# Editing a minibinder against a Marinobacter ADP-ribosylglycohydrolase family protein

Target sequence (possibly one domain of the protein): MQTYASYASRVRNSLVGGLVTIAPLVFSERLRGTSIPDLQALCREHLALTHPDEGLMQVCDRYVTLLCGLMEGRGEDGIKALLEDAAKGARGLDVAALLKRNLPDNQVVGRMYSPACYISDSWPVVLYLAYKYRNDPWLALRVNTNLGGDNVHRGMVLGALLGLTSDNLANQWFDQLVKHEDIDREIAALIDSANV

Starting binder, 88 residues: DRDRRRRRRRRDRDDDGGGGMEHISQLLNLFARNVQIYLEELMEDFEDEDEEDDDEEEFILLERLSMLVAAVWRAMAREFRRKIRRRR

Here is the predicted structure of the unmutated complex.
């Protein structure tokens, strides 16, 4: 049986888990007007405290750029272009060409990319799922979960992207969380702390 | 009215941009709390003698936990997107 402290330690040891805190930091700082280069530097500084890994730092820069671009409100073609550009930076992933091959998700994840927590595979998997399922966030999250591996941390990174790409506002799972009202209050407080 | 001025000064210092990290930390603590509760619930369910049901129930609980955890980050992203787009 895992304890609370043991779980928190495992989150800090996951490379894709290092990106979990980046999304809320990006969101709040962009509301404050922080530029992308300054935000990338801030996020690297934060990440270095727990995950001093050069590969993860480069992915962090790309994650920041992608989040900021998606926050600005793009049409469908703009969202596709942002995700395609981000994927090219993930080991040359041509996500549009990959989708034309019409491969099952479990062939892409499991044979082409590992579902484990290594950032060199987790980042392309996140981008693939976000691109393919950009308009169906619940299917994307279910597919991500069923692919296994480090699906919890991968899912948090993916979830942040899907909140920006999809107009689907349904959130039927949220009310099942323990202390969901406290979670709502902390999200609202984070927004207010951006002093806008 | 000295007490009001002291409370206002502390509040002004706490309104700095660094205050956002407290809320991020609290969100992570609440996520970790949810994970712990579901793991404890999973262990209690597996104390039954029927081993076949244990494997199926474990998969269902892990899927539910993964979906719920991901839903929080999605909800947060949507609220910030709405805030940003309203300012435009």
């Amino acid at each position: 049986m895992q304890t609370y402290a043991s779980y928190a330690s495992r989150v800090r040891n996951s490379l894709v888990g290092g990106l979990v805190t980046i999304a809320p930091l990006v969101f709040s700082e962009r509301l404050r007007g922080t530029s992308i280069p300054d935000l990338q530097a801030l996020c690297r500084e934060h990440l270095a405290l727990t995950h001093p890994d050069e590969g993860l730092m480069q992915v962090c820069d790309r994650y920041v750029t992608l989040l900021c671009g998606l926050m600005e409100g793009r049409g469908e073609d703009g969202i596709k272009a942002l995700l395609e550009d981000a994927a090219k930076g993930a080991r040359g992933l041509d996500v549009a060409a990959l989708l034309k091959r019409n491969l099952p998700d479990n062939q892409v994840v499991g044979r082409m990319y590992s579902p484990a927590c290594y950032i060199s595979d987790s980042w392309p998997v996140v981008l693939y799922l976000a691109y393919k399922y950009r308009n169906d966030p619940w299917l994307a999250l279910r597919v991500n979960t069923n692919l296994g591996g480090d699906n919890v941390h991968r899912g948090m990174v993916l979830g942040a992207l899907l909140g920006l790409t999809s107009d689907n506002l349904a959130n039927q799972w949220f009310d099942q969380l323990v202390k969901h009202e406290d979670i709502d209050r902390e999200i609202a407080a984070l927004i207010d702390s951006a002093n806008v | 009215d000295r007490d009001r001025r002291r409370r206002r000064r502390r509040r002004d210092r706490d309104d700095d941009g660094g205050g956002g990290m407290e809320h991020i930390s609290q969100l992570l603590n609440l996520f970790a709390r949810n994970v712990q509760i579901y793991l404890e619930e999973l262990m209690e369910d597996f104390e039954d003698e029927d081993e076949e049901d244990d494997d199926e129930e474990e998969f269902i609980l892990l899927e539910r936990l993964s979906m719920l955890v991901a839903a929080v980050w999605r909800a947060m992203a949507r609220e910030f997107r709405r805030k940003i787009r309203r300012r435009r």

The site is largely helical. The binder's helix 2 lies along nonpolar target residues including F27, L31, L141, M156 and F174, and passes the loop around S166. Helix 1 touches the target's Y4, P24 and E186. All structures and binding effects here are calculated, not measured.

Each design edits the binder and is compared with the working design, the best so far.

## 1. What does Q36Y+M76E do?

Prediction: Binding is much weaker, and the edits are dropped. Originally, Q36 in helix 1 touches the target's Y4, and M76 in helix 2 rests on its P24, F27 and I187. The variant has no reliable pose. Burying a charge in that oily patch is plausibly costly, but the edits cannot be separated.

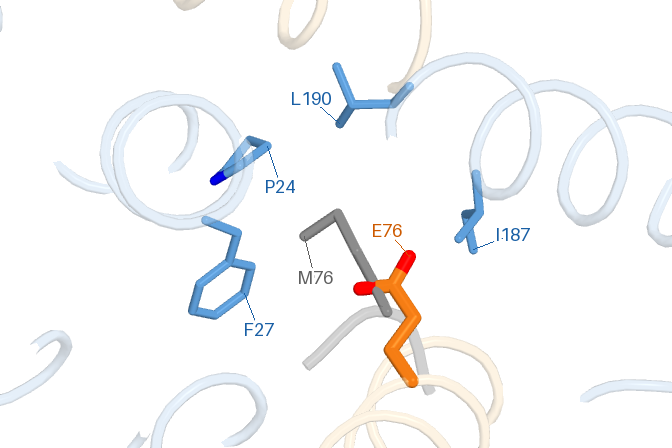
M76E overlaid on the earlier pose near target P24, F27 and I187, with the old side chain gray, the new orange and the target blue. Throughout, dashed lines are the polar contacts of just the one model drawn; the text follows the consensus of the predictions, so the two can differ.

## 2. What about Q36N?

Prediction: Computed binding goes down, so Q36 stays. Asparagine keeps the amide but is one carbon shorter, apparently too short to maintain contact with the target's Y4.

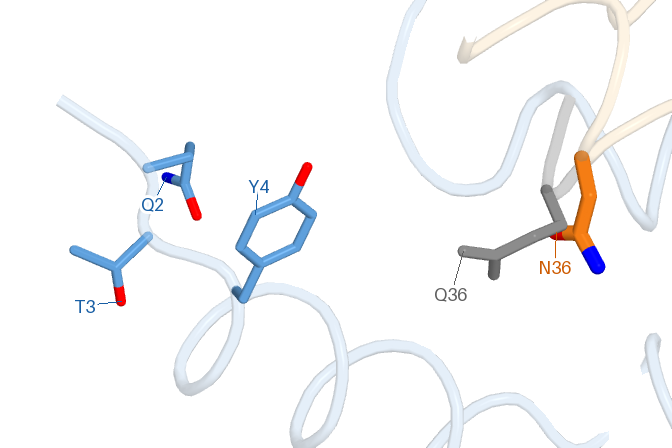
Q36N near target Q2, T3 and Y4.

## 3. How does R74F fare?

Prediction: Binding is stronger, and this becomes the working design. In helix 2, arginine touches the target's P137, G159 and L162 and hydrogen-bonds to the backbone of N168 and A170. Phenylalanine gives up those bonds and lies against target P137, W138, L162, G163 and N171. This largely nonpolar pocket seems to prefer a ring to a charge.

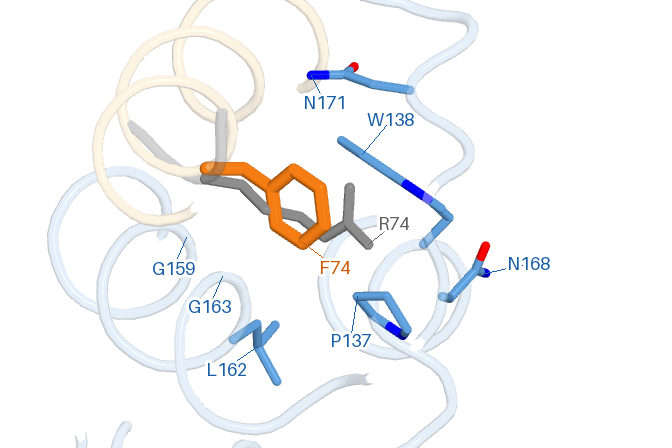
R74F among target P137, W138, L162 and G163.

## 4. What follows from L68V+F80Y+R81K?

Prediction: These helix 2 edits are expected to hurt badly and are discarded. V68 keeps the target's L177 but loses W173 and Q176. Y80 keeps target F27 and L31, trading S28, L190 and I191 for M71. K81 retains the salt bridge to target D167. Lost packing or a poorly accommodated tyrosine hydroxyl could be responsible.

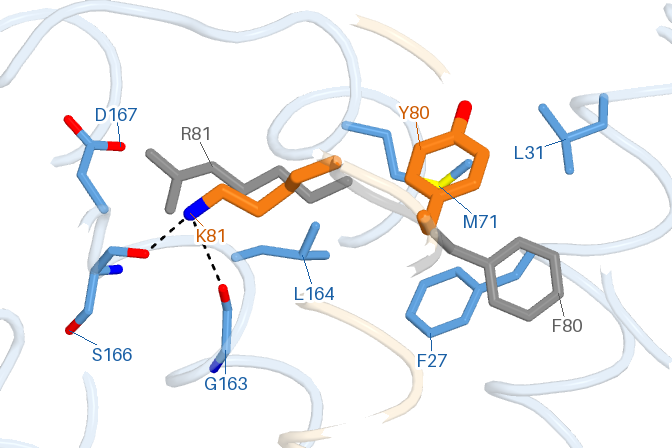
F80Y and R81K with target F27, L31, M71 and D167.

## 5. Does R78Q+R88Q matter?

Prediction: Binding is about the same, so the working design stands. Q78 in helix 2 still touches the target's G163, and its hydrogen bond moves from the backbone of S166 to that of D167. At the binder's tail, Q88 loses a bond to target E72's backbone. Neither charge appears essential.

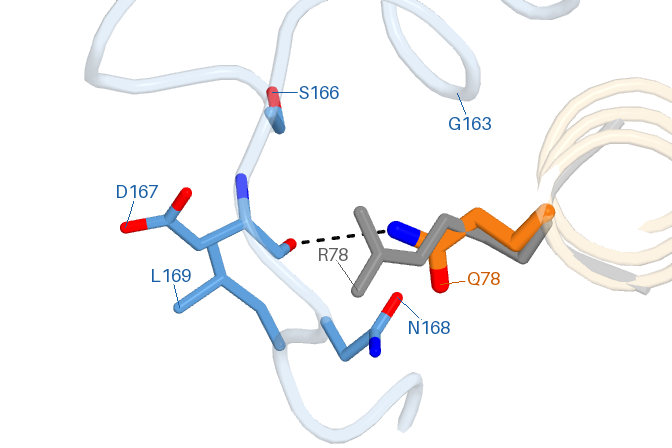
R78Q beside target G163, S166 and D167.

## 6. What does R81K do alone?

Prediction: It is tolerated, without a gain, and is not kept. Like arginine, lysine touches the target's L164, pairs with D167 and bonds to the backbone of S166; its other backbone partner is G163 instead of L164. This points to L68V, F80Y or the combination as the problem in design 4.

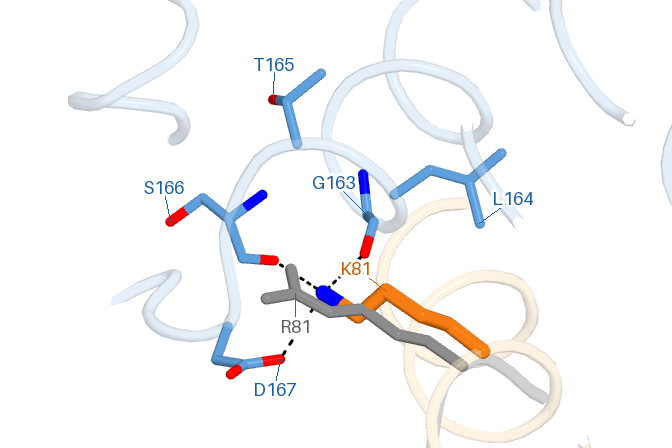
R81K with target G163, L164, S166 and D167.

## 7. How does R78W+I84P compare?

Prediction: Computed binding goes down, and both edits are dropped. W78 spreads over the target loop but loses the hydrogen bond to S166. P84 gives up target L31 and M71, only grazing N195. Proline lacks a backbone NH and may disturb the end of helix 2, though its effect is not isolated.

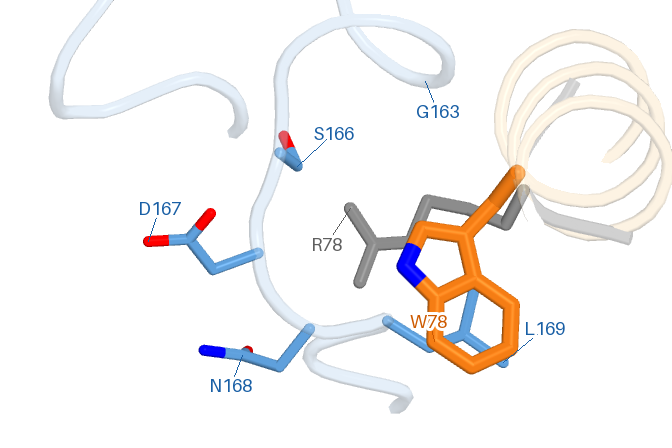
R78W beside target G163, S166, N168 and L169.

## 8. What about H23R+S66N+R81K?

Prediction: Binding changes little, and nothing is carried forward. In helix 1, R23 loses histidine's contacts with the target's E186, A189 and L190. In helix 2, N66 hydrogen-bonds to target N151 instead of T145, while K81 again pairs with D167. The lost contacts may be dispensable or offset.

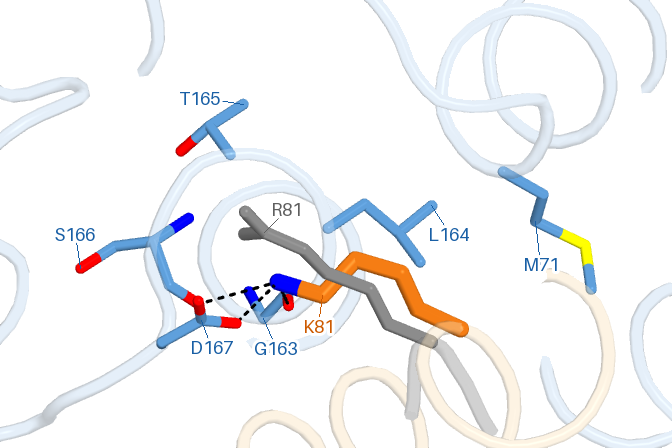
R81K near target L164, S166 and D167.

## 9. What comes of E63K+M67L+R88S?

Prediction: The set is tolerated but not adopted. In helix 2, K63 still touches the target's T145 and adds a hydrogen bond to N146. L67 keeps target L141 and R142, exchanging W173 for W138 and T145. S88 lets go of target E72. Position 63 seems to accept either charge.

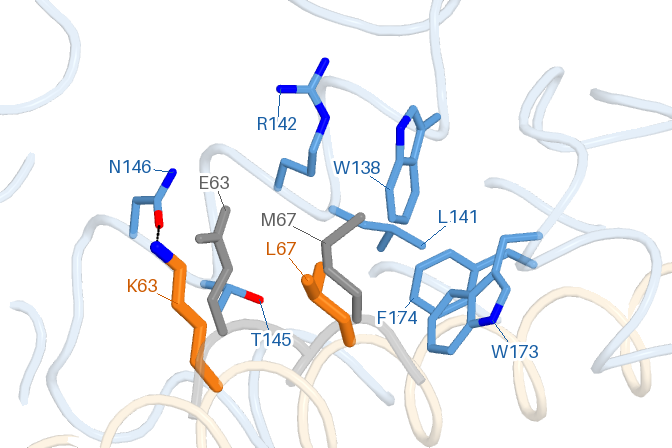
M67L and E63K with target W138, L141, T145 and N146.

## 10. Where does G20A+L68D+V69T lead?

Prediction: Computed binding holds level, leaving the working design unchanged. Position 20 in helix 1 goes from faint contact to no lasting contact. D68 stays against the target's L177 and hydrogen-bonds to W173, perhaps compensating for lost packing. T69, shaped like valine, keeps target V152 and M156.

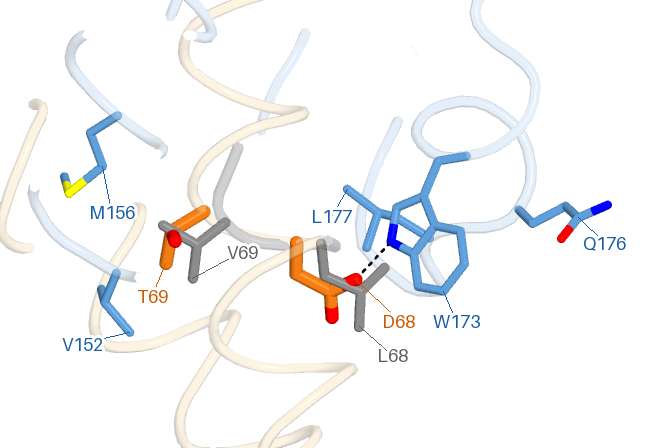
L68D and V69T with target V152, M156, W173 and L177.

## 11. What is the effect of A71S+F80L?

Prediction: Binding is similar, so neither edit is kept. S71 in helix 2 preserves alanine's contacts with the target's W138, W173 and N171, adding F174. L80 retains target F27, L31 and I191, trading S28 and L190 for M71. An aromatic ring appears optional at 80.

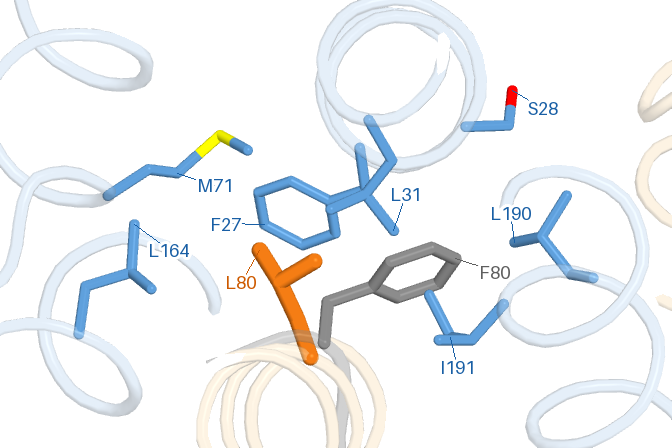
F80L among target F27, L31, M71 and I191.

## 12. What does M67L do by itself?

Prediction: It is tolerated with no advantage, and M67 stays. Both side chains rest on the target's L141, R142 and W173, as suits two nonpolar residues of similar size.

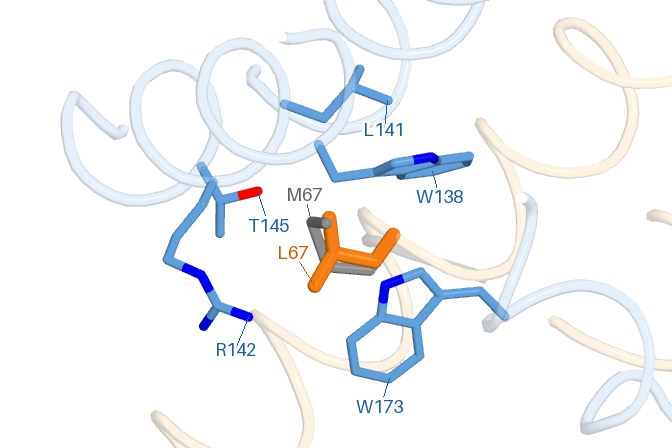
M67L against target L141, R142 and W173.

## 13. How does S66V+E79S+F80M fare?

Prediction: Binding is essentially unchanged, and the working design remains. V66 loses the hydrogen bond to the target's T145 but adds contact with N151 and V152. The shorter S79 in helix 2 only brushes target I187, on which glutamate rests. M80 makes the same contacts as L80, again suggesting that nonpolar bulk suffices.

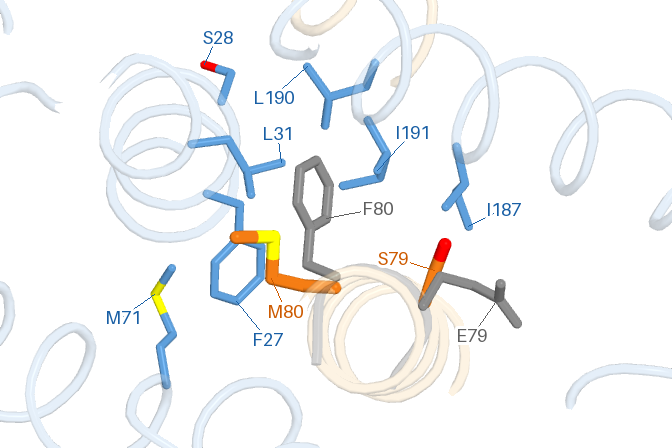
F80M and E79S near target F27, L31, I187 and I191.

## 14. What happens with N34D+W73F?

Prediction: Computed binding goes up, and both edits join the working design. In helix 1, N34 hydrogen-bonds to the backbone of target V178; D34 adds K179 and H180, plausibly because a carboxylate suits backbone NH groups. In helix 2, F73 keeps target V20 and M156 but loses A160 and tryptophan's bond to V20's backbone. Either edit could supply the gain.

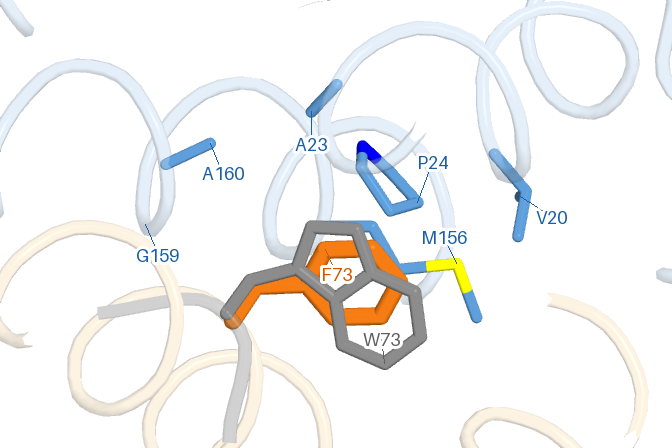
W73F near target V20, M156 and A160.

## 15. What about L30F+L65D+K83A?

Prediction: The combination is damaging and is discarded. F30 in helix 1 still touches the target's E186, and A83 in helix 2 keeps L31 and I191. D65, also in helix 2, loses leucine's contact with target V152, while the binder's D34 loses bonds to target V178 and H180. These losses may explain the decline, without singling out one edit.

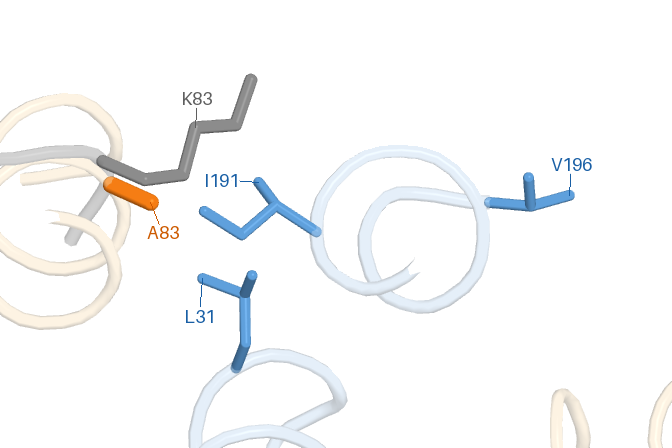
K83A near target L31, I191 and V196.

## 16. What does A75E+M76L+K83Q do?

Prediction: These helix 2 edits are advantageous together and enter the working design. E75 keeps alanine's contact with the target's F174 and adds a hydrogen bond to N171, despite the nearby negative charge of D184. L76 adds target I187 to P24 and F27, while Q83 keeps I191 but loses L31. The new bond and fuller packing may both contribute.

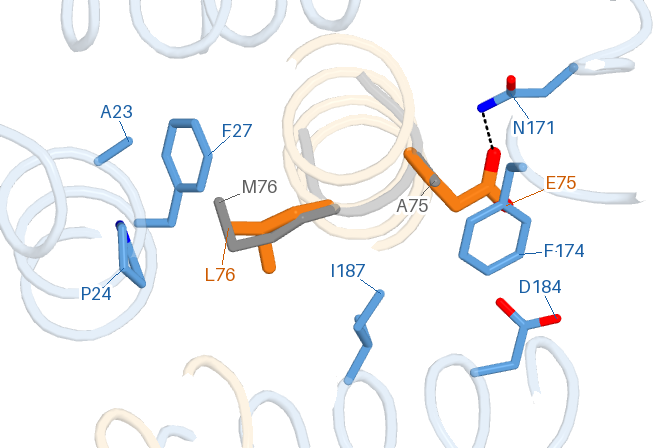
M76L and A75E with target P24, F27, N171, F174 and I187.

## 17. How does L30K+I84Y compare?

Prediction: Binding is weaker, so the edits are dropped. K30 keeps the target's E186 but loses nonpolar I183. Y84 adds target R30 and E72 to L31 and M71, yet the pose shifts and the binder's I24 leaves target P24 and L25. The bulkier ring or the lost leucine may unsettle the fit.

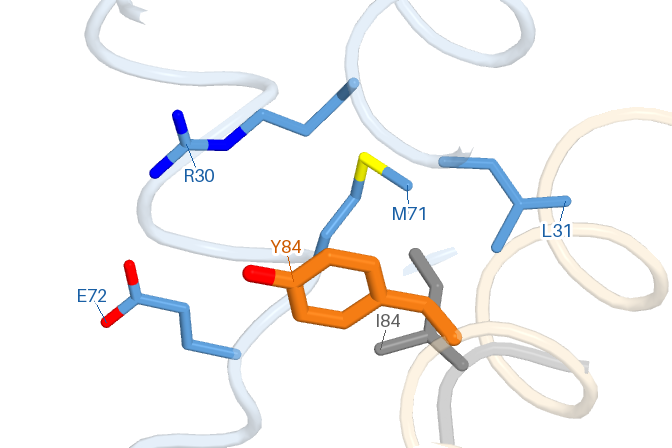
I84Y among target R30, L31, M71 and E72.

## 18. What follows from L61M+F74M+E75A?

Prediction: Computed binding falls sharply, and the working design stands. M61 in helix 2 loses leucine's contact with the target's Y7. M74 stays in its pocket, gaining target L141 but losing G163 and S166, while A75 cannot hydrogen-bond to target N171. Flexible methionine may fill the pocket less well than a ring, but all three edits could contribute.

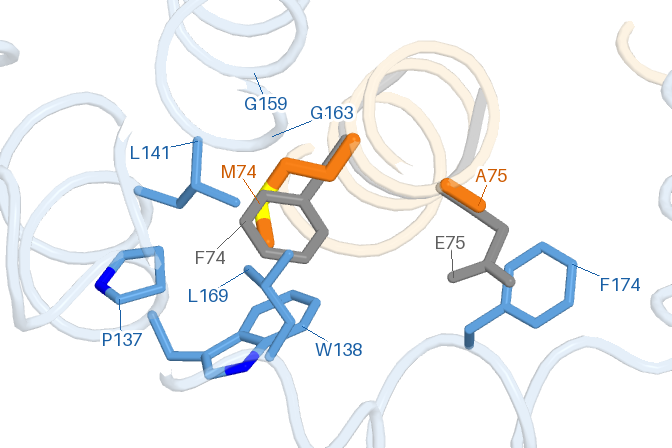
F74M and E75A near target P137, W138, G163 and F174.

## What does this target want from a binder?

The best overall is design 16, carrying N34D+W73F+R74F+A75E+M76L+K83Q. Its predicted binding is much stronger than the starting binder's, with a confidently modelled interface.

Final sequence: DRDRRRRRRRRDRDDDGGGGMEHISQLLNLFARDVQIYLEELMEDFEDEDEEDDDEEEFILLERLSMLVAAVFFELAREFRRQIRRRR

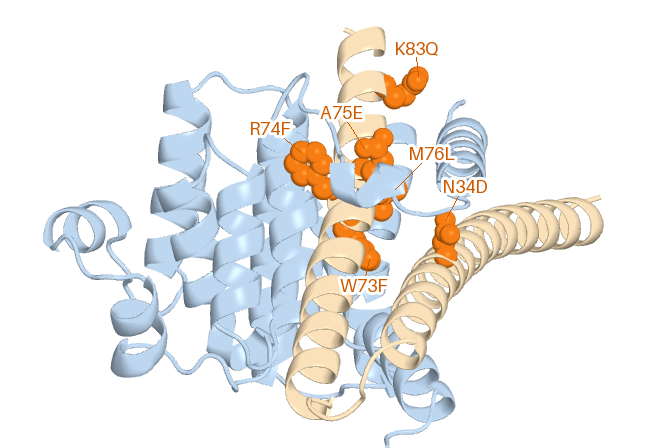
The final complex, with the target pale blue, the binder pale orange and the changed side chains as orange spheres.

The predictions favor a nonpolar face on helix 2. Phenylalanine at 74, against the target's P137, W138 and L162, is the only gain traced to a single edit. Around it, the interface rests on an aromatic residue at 73, leucine or methionine at 67 and 76, and phenylalanine, leucine or methionine at 80.

At the edges, they favor glutamine over asparagine at 36 and accept either arginine or lysine at 81, facing target D167. Binder D34, bonded to the target backbone at V178 to H180, and E75, bonded to target N171, both belong to favorable combinations.

Edits to avoid, on evidence from combinations only, include acids at the nonpolar positions 65 and 76, tyrosine at 80, proline or tyrosine at 84, and replacing L61, F74 and E75 together.